Student: What is the target, and where does the binder sit?

Tutor: It is acylphosphatase from Cupriavidus metallidurans. The binder, a nanobody, meets a site formed by strands and loops, including stretches near both ends of the target chain. Every structure and outcome here is predicted by computer, with no binding measured.

Student: Here is the target: MTTTTETWQLFAHGRVQGVGYRAACADRATSLGLGGWVRNRVDGRVEVLASGPRERLEALRVWMEAGPPAAQVSKVEVAQAAPQLFDRFDWLPTA

And the starting nanobody: DVQLVESGGGLVHPGGSLRLSCAASGRTSSSYNMGWFRQAPGKDREFVAAISRSGGSAYYADSVQGRFTISRDNDKNSVYLQMNSLKPEDTAVYYCAALRPYYIVLDAEYYEYWGRGTQVTVSS

Co-folded model of the target and the binder:
Amino acid sequence: MTTTTETWQLFAHGRVQGVGYRAACADRATSLGLGGWVRNRVDGRVEVLASGPRERLEALRVWMEAGPPAAQVSKVEVAQAAPQLFDRFDWLPTA
Amino acid sequence: DVQLVESGGGLVHPGGSLRLSCAASGRTSSSYNMGWFRQAPGKDREFVAAISRSGGSAYYADSVQGRFTISRDNDKNSVYLQMNSLKPEDTAVYYCAALRPYYIVLDAEYYEYWGRGTQVTVSS
Repeated sequence: MTTTTETWQLFAHGRVQGVGYRAACADRATSLGLGGWVRNRVDGRVEVLASGPRERLEALRVWMEAGPPAAQVSKVEVAQAAPQLFDRFDWLPTA
Repeated sequence: DVQLVESGGGLVHPGGSLRLSCAASGRTSSSYNMGWFRQAPGKDREFVAAISRSGGSAYYADSVQGRFTISRDNDKNSVYLQMNSLKPEDTAVYYCAALRPYYIVLDAEYYEYWGRGTQVTVSS
């Protein structure tokens, strides 16, 4: 049974680059069955676009607020985004 | 260089069901997200449903949620739209279309390939 997906854009702020955040985030999103991508932003944030069921997106958001052990996350911003469909969760180049 | 041909349209009474098929040829359709759009006379073309390349996820317009099911069989290069509980408001020409990944599924202008459409008429 195919469920309807939501698409969220998320930004992690704080000490979130150079601490293994993207790798850990991609592993977590994949384990939740979410599709999308993660990338560093040149302004120091980590950006995520994630698609899947709302409950799994919420689980990803909660995980992102903590991040990997070396991270010091100050906040995670979340916004609804226009729908996109993905079959996997990828890394994208820094933008 | 993907050619899309829809079939399965027809006349049906309200409450009835139809199954549309979209056969792809040329390059394999499995490289594309696939969508269904429809256009009633005098109205703008509207999004109906889209399905990911693997078939693992789908998105539906609010007006068809719960009544229509999109699916695909990549071995047959085909996409299907199962339409249940049809209403007169579903009367339209239905188009199959192909979208590269990483685009918003709602925007018809990003769909690269389109079929010629199949007529669905829901009438007493």

Numbering is sequential along each chain. Mutated residues are always the binder's, and the partners they touch are the target's. The first step puts lysine in place of Ser52, which hydrogen-bonds to Asp87 from CDR2. What happens?

Tutor: It comes out far behind in the prediction, with no reliable placement. Despite its complementary charge, lysine is probably too long here.

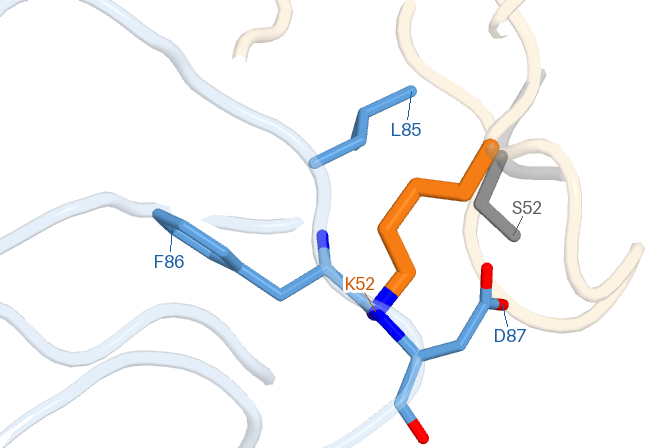
Lysine in place of Ser52, overlaid on the earlier pose near Leu85, Phe86 and Asp87, with the old side chain gray, the new orange and target residues blue. Dashes in these pictures mark polar contacts in a single prediction; a bond that most other predictions lack is treated as absent in the text.

Student: What about aspartate in place of Asn33, and valines in place of Ile51 and Ser52? Asn33 bonds to Leu85's backbone, Ile51 grazes Leu85, and Ser52 bonds to Asp87.

Tutor: That is computed to be strongly unfavorable, leaving the pose uncertain. Losing Ser52's hydroxyl may matter, but the mutations cannot be separated.

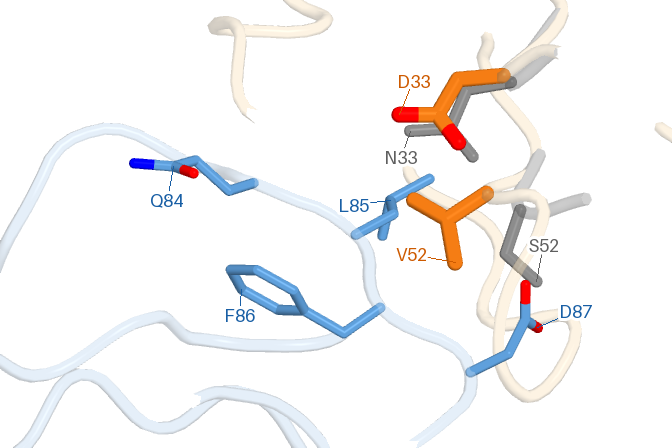
Valine in place of Ser52 and aspartate in place of Asn33, overlaid on the earlier pose near Leu85 and Asp87.

Student: Serine in place of Arg53? The arginine makes a salt bridge and a backbone hydrogen bond to Asp87, but lies near the target's Arg88.

Tutor: The prediction hardly moves. Serine bonds to Asp87 through backbone and side chain, so the salt bridge seems dispensable, perhaps offset by repulsion from Arg88.

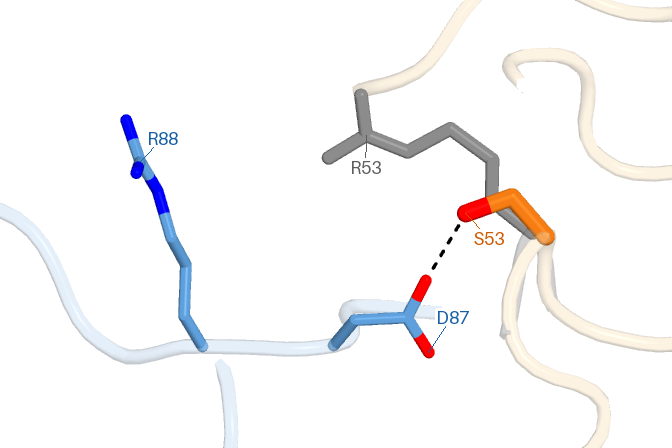
Serine in place of Arg53, with Asp87 and Arg88.

Student: In CDR3, glutamine in place of Tyr103 and phenylalanine in place of Val105? Tyr103 brushes Pro83 and Gln84. Val105 rests against Pro83 and Leu85, pairing backbones with Pro83.

Tutor: The pair is expected to reduce affinity sharply, and no dependable complex emerges. A ring at 105 might force those backbones apart.

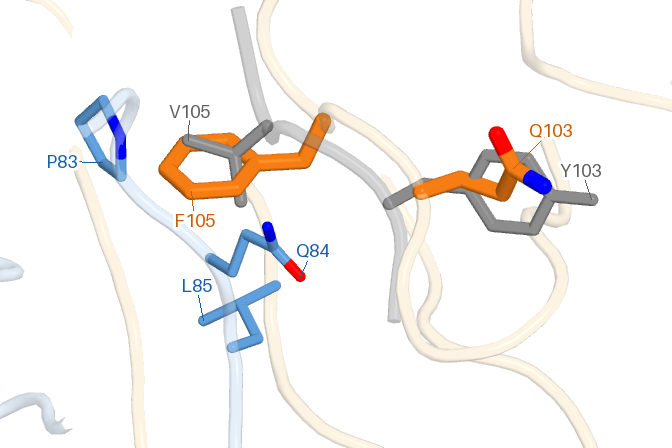
Phenylalanine in place of Val105 and glutamine in place of Tyr103, with Pro83, Gln84 and Leu85.

Student: Glycine in place of Ile51, methionine in place of Ala58 and leucine in place of Ile104? The originals graze Leu85, contact Thr2 and contact Ala82, respectively.

Tutor: They come out behind in the prediction. Leu104 reaches Ala82 and Gln84, but Met58 only skims Thr5 and Leu85. Gly51 still grazes Leu85, though it may loosen CDR2.

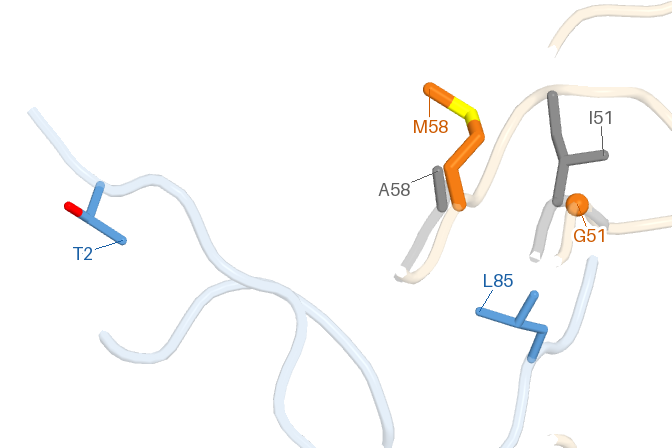
Methionine in place of Ala58 and glycine in place of Ile51, with Thr2 and Leu85.

Student: Tyrosine in place of Ser52, the Asp87 partner, and isoleucine in place of Ser57, which lightly touches Thr2, Thr5, Leu85 and Phe86?

Tutor: This is computed to be highly unfavorable, without a trustworthy pose. Every replacement for Ser52 so far is larger, suggesting limited room, although Ile57 could contribute.

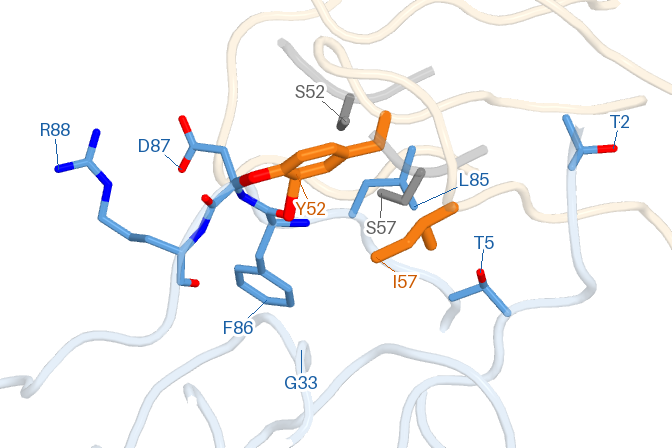
Tyrosine in place of Ser52 and isoleucine in place of Ser57, with Thr5, Leu85, Phe86 and Asp87.

Student: Leucine in place of Gly56, histidine in place of Tyr102 and aspartate in place of Val105? Gly56 skims Asp87, Tyr102 lies against Trp37 and Phe86 while bonding to Asp90, and Val105 covers Pro83 and Leu85.

Tutor: The design falls far behind in the prediction, with no settled position. Burying aspartate against nonpolar residues is one plausible cost.

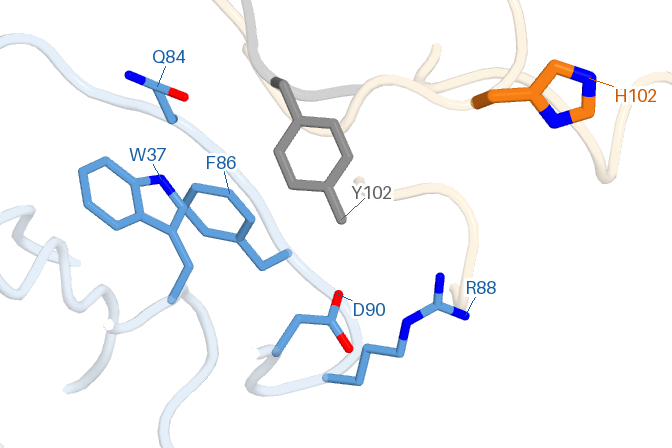
Histidine in place of Tyr102, overlaid on the earlier pose near Trp37, Phe86 and Asp90.

Student: Leucine in place of Ser54, tyrosine in place of Gly56 and phenylalanine in place of Tyr102? Ser54 nestles against Asp87, bonding through backbone and hydroxyl; the other two have the contacts just described.

Tutor: These are expected to enhance affinity, and become the running best. Leu54 and Tyr56 both lean on Asp87 and bond to it through their backbones. Phe102 keeps Trp37 and Phe86. The hydroxyl bonds from 54 and 102 disappear, as does Arg53's salt bridge. Enclosing Asp87 may compensate, but no single mutation earns the credit.

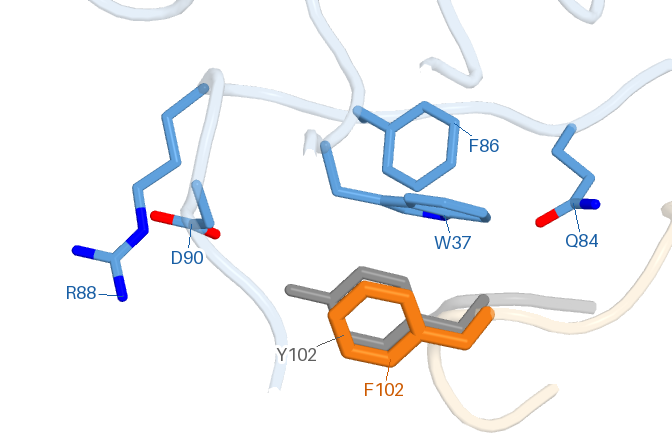
Phenylalanine in place of Tyr102, with Trp37, Phe86 and Asp90.

Student: Isoleucine in place of Ser57, glutamine in place of Tyr103 and phenylalanine in place of Leu106? Ser57 now bonds to Phe86's backbone, Tyr103 brushes Gln84, and Leu106 contacts Pro83.

Tutor: A large reduction in affinity is expected, and the placement is unreliable. Ile57 cannot make serine's side-chain bond, but any of these mutations could be responsible.

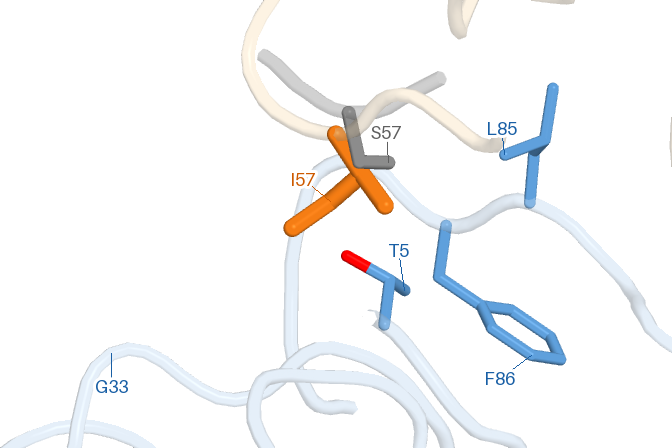
Isoleucine in place of Ser57, with Thr5, Leu85 and Phe86.

Student: Histidine in place of Tyr56, which leans on Asp87 and bonds to it through the backbone?

Tutor: It comes out level in the prediction, so tyrosine stays. Histidine keeps those contacts and adds a bond to Asp87's backbone. Apparently either ring serves.

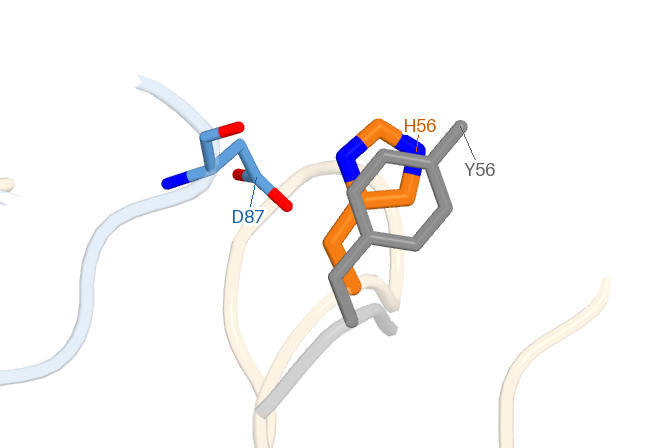
Histidine in place of Tyr56, with Asp87.

Student: Tyrosine alone in place of Val105, which sits against Pro83 and Leu85?

Tutor: That is computed to be very unfavorable, yielding no credible arrangement. With this position isolated, the likely explanation is that a bulky ring cannot fit where the backbones pair.

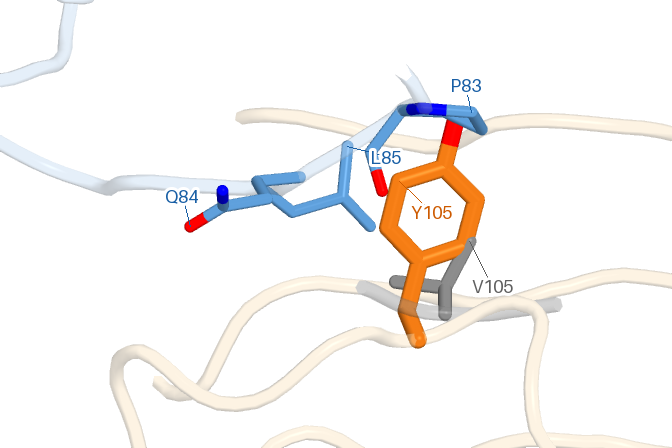
Tyrosine in place of Val105, overlaid on the earlier pose near Pro83, Gln84 and Leu85.

Student: Proline in place of Ala50, phenylalanine in place of Tyr59 and methionine in place of Leu106? Ala50 grazes Leu85, and the others contact Pro83.

Tutor: The prediction puts this far behind and cannot place it convincingly. Proline may distort the strand entering CDR2, though it is not tested alone.

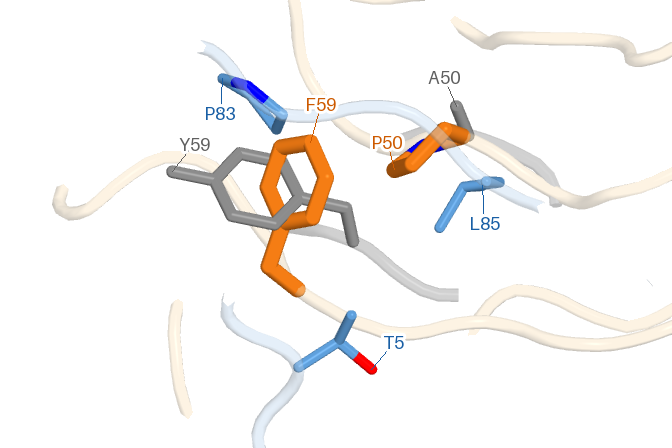
Phenylalanine in place of Tyr59 and proline in place of Ala50, overlaid on the earlier pose near Thr5, Pro83 and Leu85.

Student: Threonine in place of Ile104, which now contacts Ala82 and Gln84?

Tutor: It is computed to be favorable and joins the running best. Threonine keeps Ala82 and hydrogen-bonds to Pro83's backbone, probably because it combines a branched shape with a hydroxyl. Elsewhere, the binder's Tyr59 reaches Leu85, Asn33 bonds to Leu85's backbone, and Gln65 bonds to Thr2.

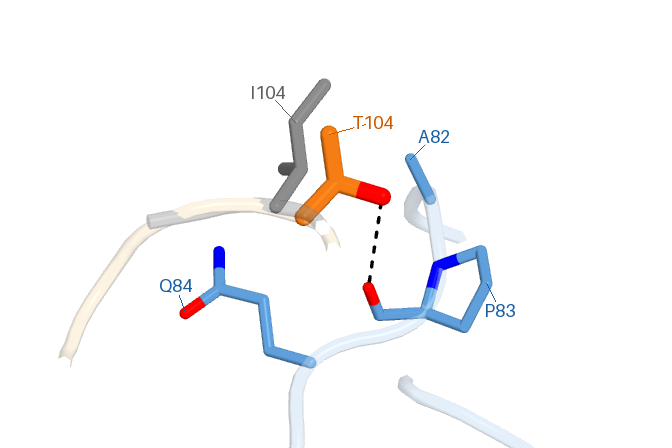
Threonine in place of Ile104, with Ala82, Pro83 and Gln84.

Student: Valine in place of Ala58, now only skimming Thr5 and Leu85?

Tutor: Expected affinity is essentially unchanged, so alanine remains. Val58's backbone bonds to Thr5 and the binder's Ser57 meets Leu85, but Gln65 loses Thr2, perhaps an even trade.

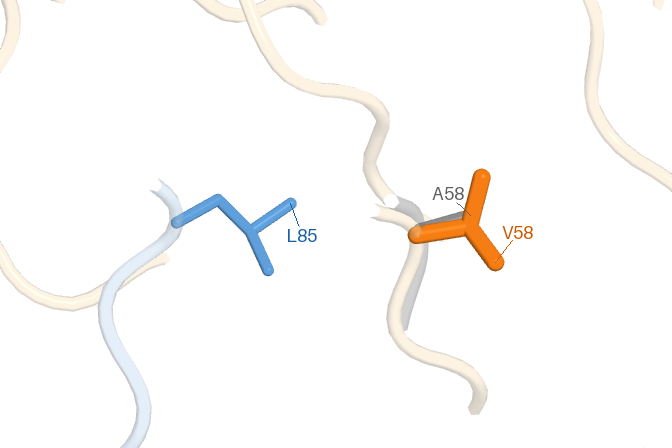
Valine in place of Ala58, with Leu85.

Student: Tyrosine in place of Ile51, which grazes Leu85?

Tutor: This comes out behind in the prediction. Tyrosine also just grazes Leu85, while the binder's Gly55 gains a backbone bond to Asp87 and Gln65 loses Thr2. These contacts do not clearly explain the setback.

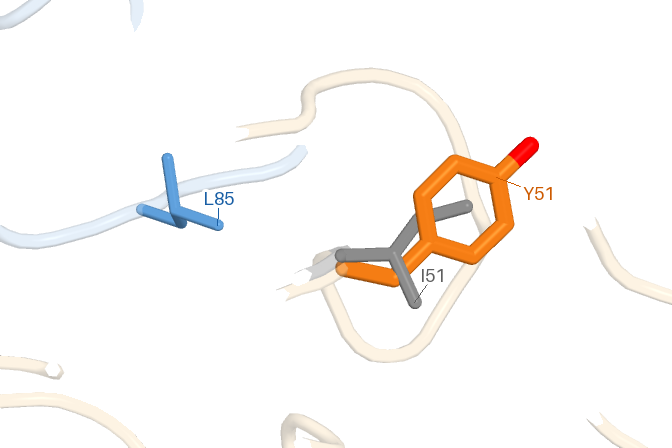
Tyrosine in place of Ile51, with Leu85.

Student: Arginine in place of Thr104, which touches Ala82 and bonds to Pro83's backbone?

Tutor: It is expected to reduce affinity. Arginine contacts Ala82 and Gln84, but the Pro83 bond vanishes, along with the gains at Asn33, Tyr59 and Gln65. That supports a role for threonine's hydroxyl.

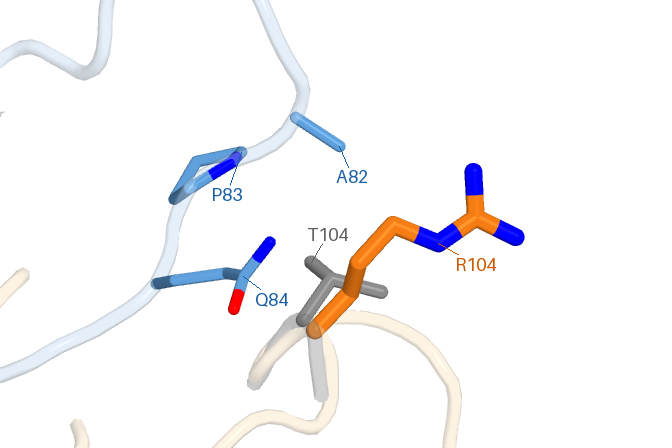
Arginine in place of Thr104, with Ala82, Pro83 and Gln84.

Student: Arginine in place of Tyr56, which leans on and bonds to Asp87, and methionine in place of Ser57, which bonds to Phe86's backbone?

Tutor: Together they come out ahead in the prediction and are carried forward. Arg56 keeps tyrosine's contacts and adds a bond to Asp87's backbone, while Met57 settles against the target's Thr5, Ser51 and Leu85. The binder's Gly55 gains a backbone bond to Asp87, but Asn33 and Gln65 lose their bonds. Flexible methionine may fit where branched isoleucine might not, though neither is isolated.

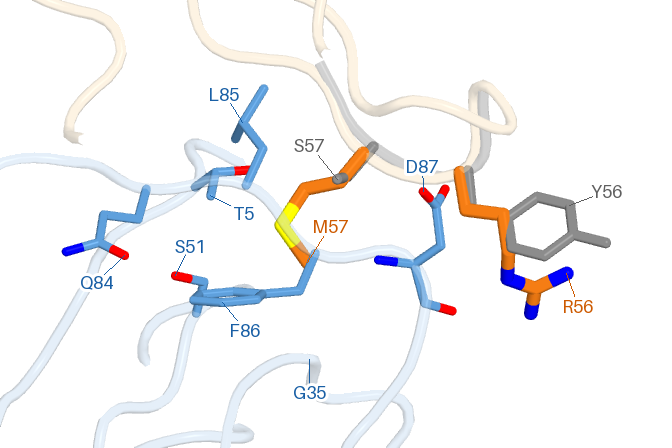
Methionine in place of Ser57 and arginine in place of Tyr56, with the target's Thr5, Ser51, Leu85 and Asp87.

Student: Glutamine in place of Tyr59, which spans Thr5, Pro83 and Leu85?

Tutor: That is computed to be unfavorable. Glutamine retains Pro83 and Leu85 but loses Thr5, probably because it lacks the ring's broad surface.

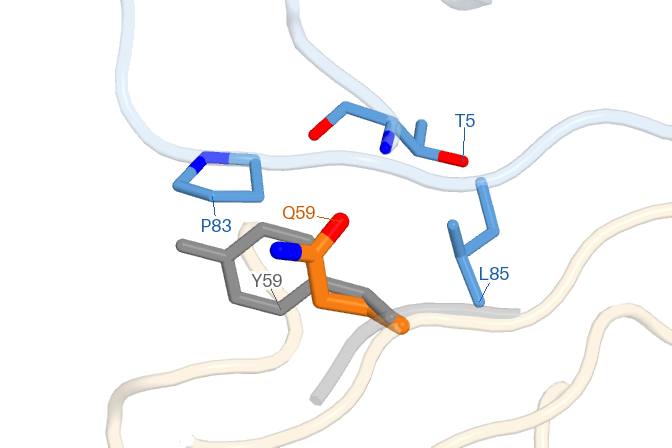
Glutamine in place of Tyr59, with Thr5, Pro83 and Leu85.

Student: Which design is best overall?

Tutor: The one carrying Leu54, Arg56, Met57, Phe102 and Thr104. It comes out far ahead of the start in the prediction, with a confidently modelled interface.

Its sequence is: DVQLVESGGGLVHPGGSLRLSCAASGRTSSSYNMGWFRQAPGKDREFVAAISRLGRMAYYADSVQGRFTISRDNDKNSVYLQMNSLKPEDTAVYYCAALRPFYTVLDAEYYEYWGRGTQVTVSS

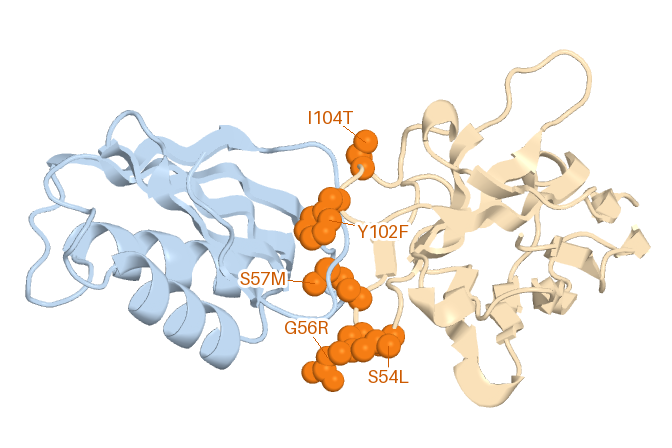
The final complex, with the target pale blue, the binder pale orange and side chains that differ from the start as orange spheres.

Student: What does this target want from a binder?

Tutor: The predictions favor gripping its loop from Ala82 to Asp87. Around Asp87, they favor a small hydroxyl-bearing serine at binder position 52 and backbone hydrogen bonds from 53 through 56, with no need for a salt bridge. Met57 and Tyr59 supply nonpolar surface against Thr5 and Leu85, and Phe102 meets Trp37 and Phe86. At Pro83, they favor threonine's hydroxyl at 104, compact valine at 105 and leucine alongside at 106.

They disfavor lysine at 52, tyrosine at 51 or 105, arginine at 104 and glutamine at 59. Other bulky residues at 52, and phenylalanine or aspartate at 105, also look risky, though that evidence comes from combined mutations.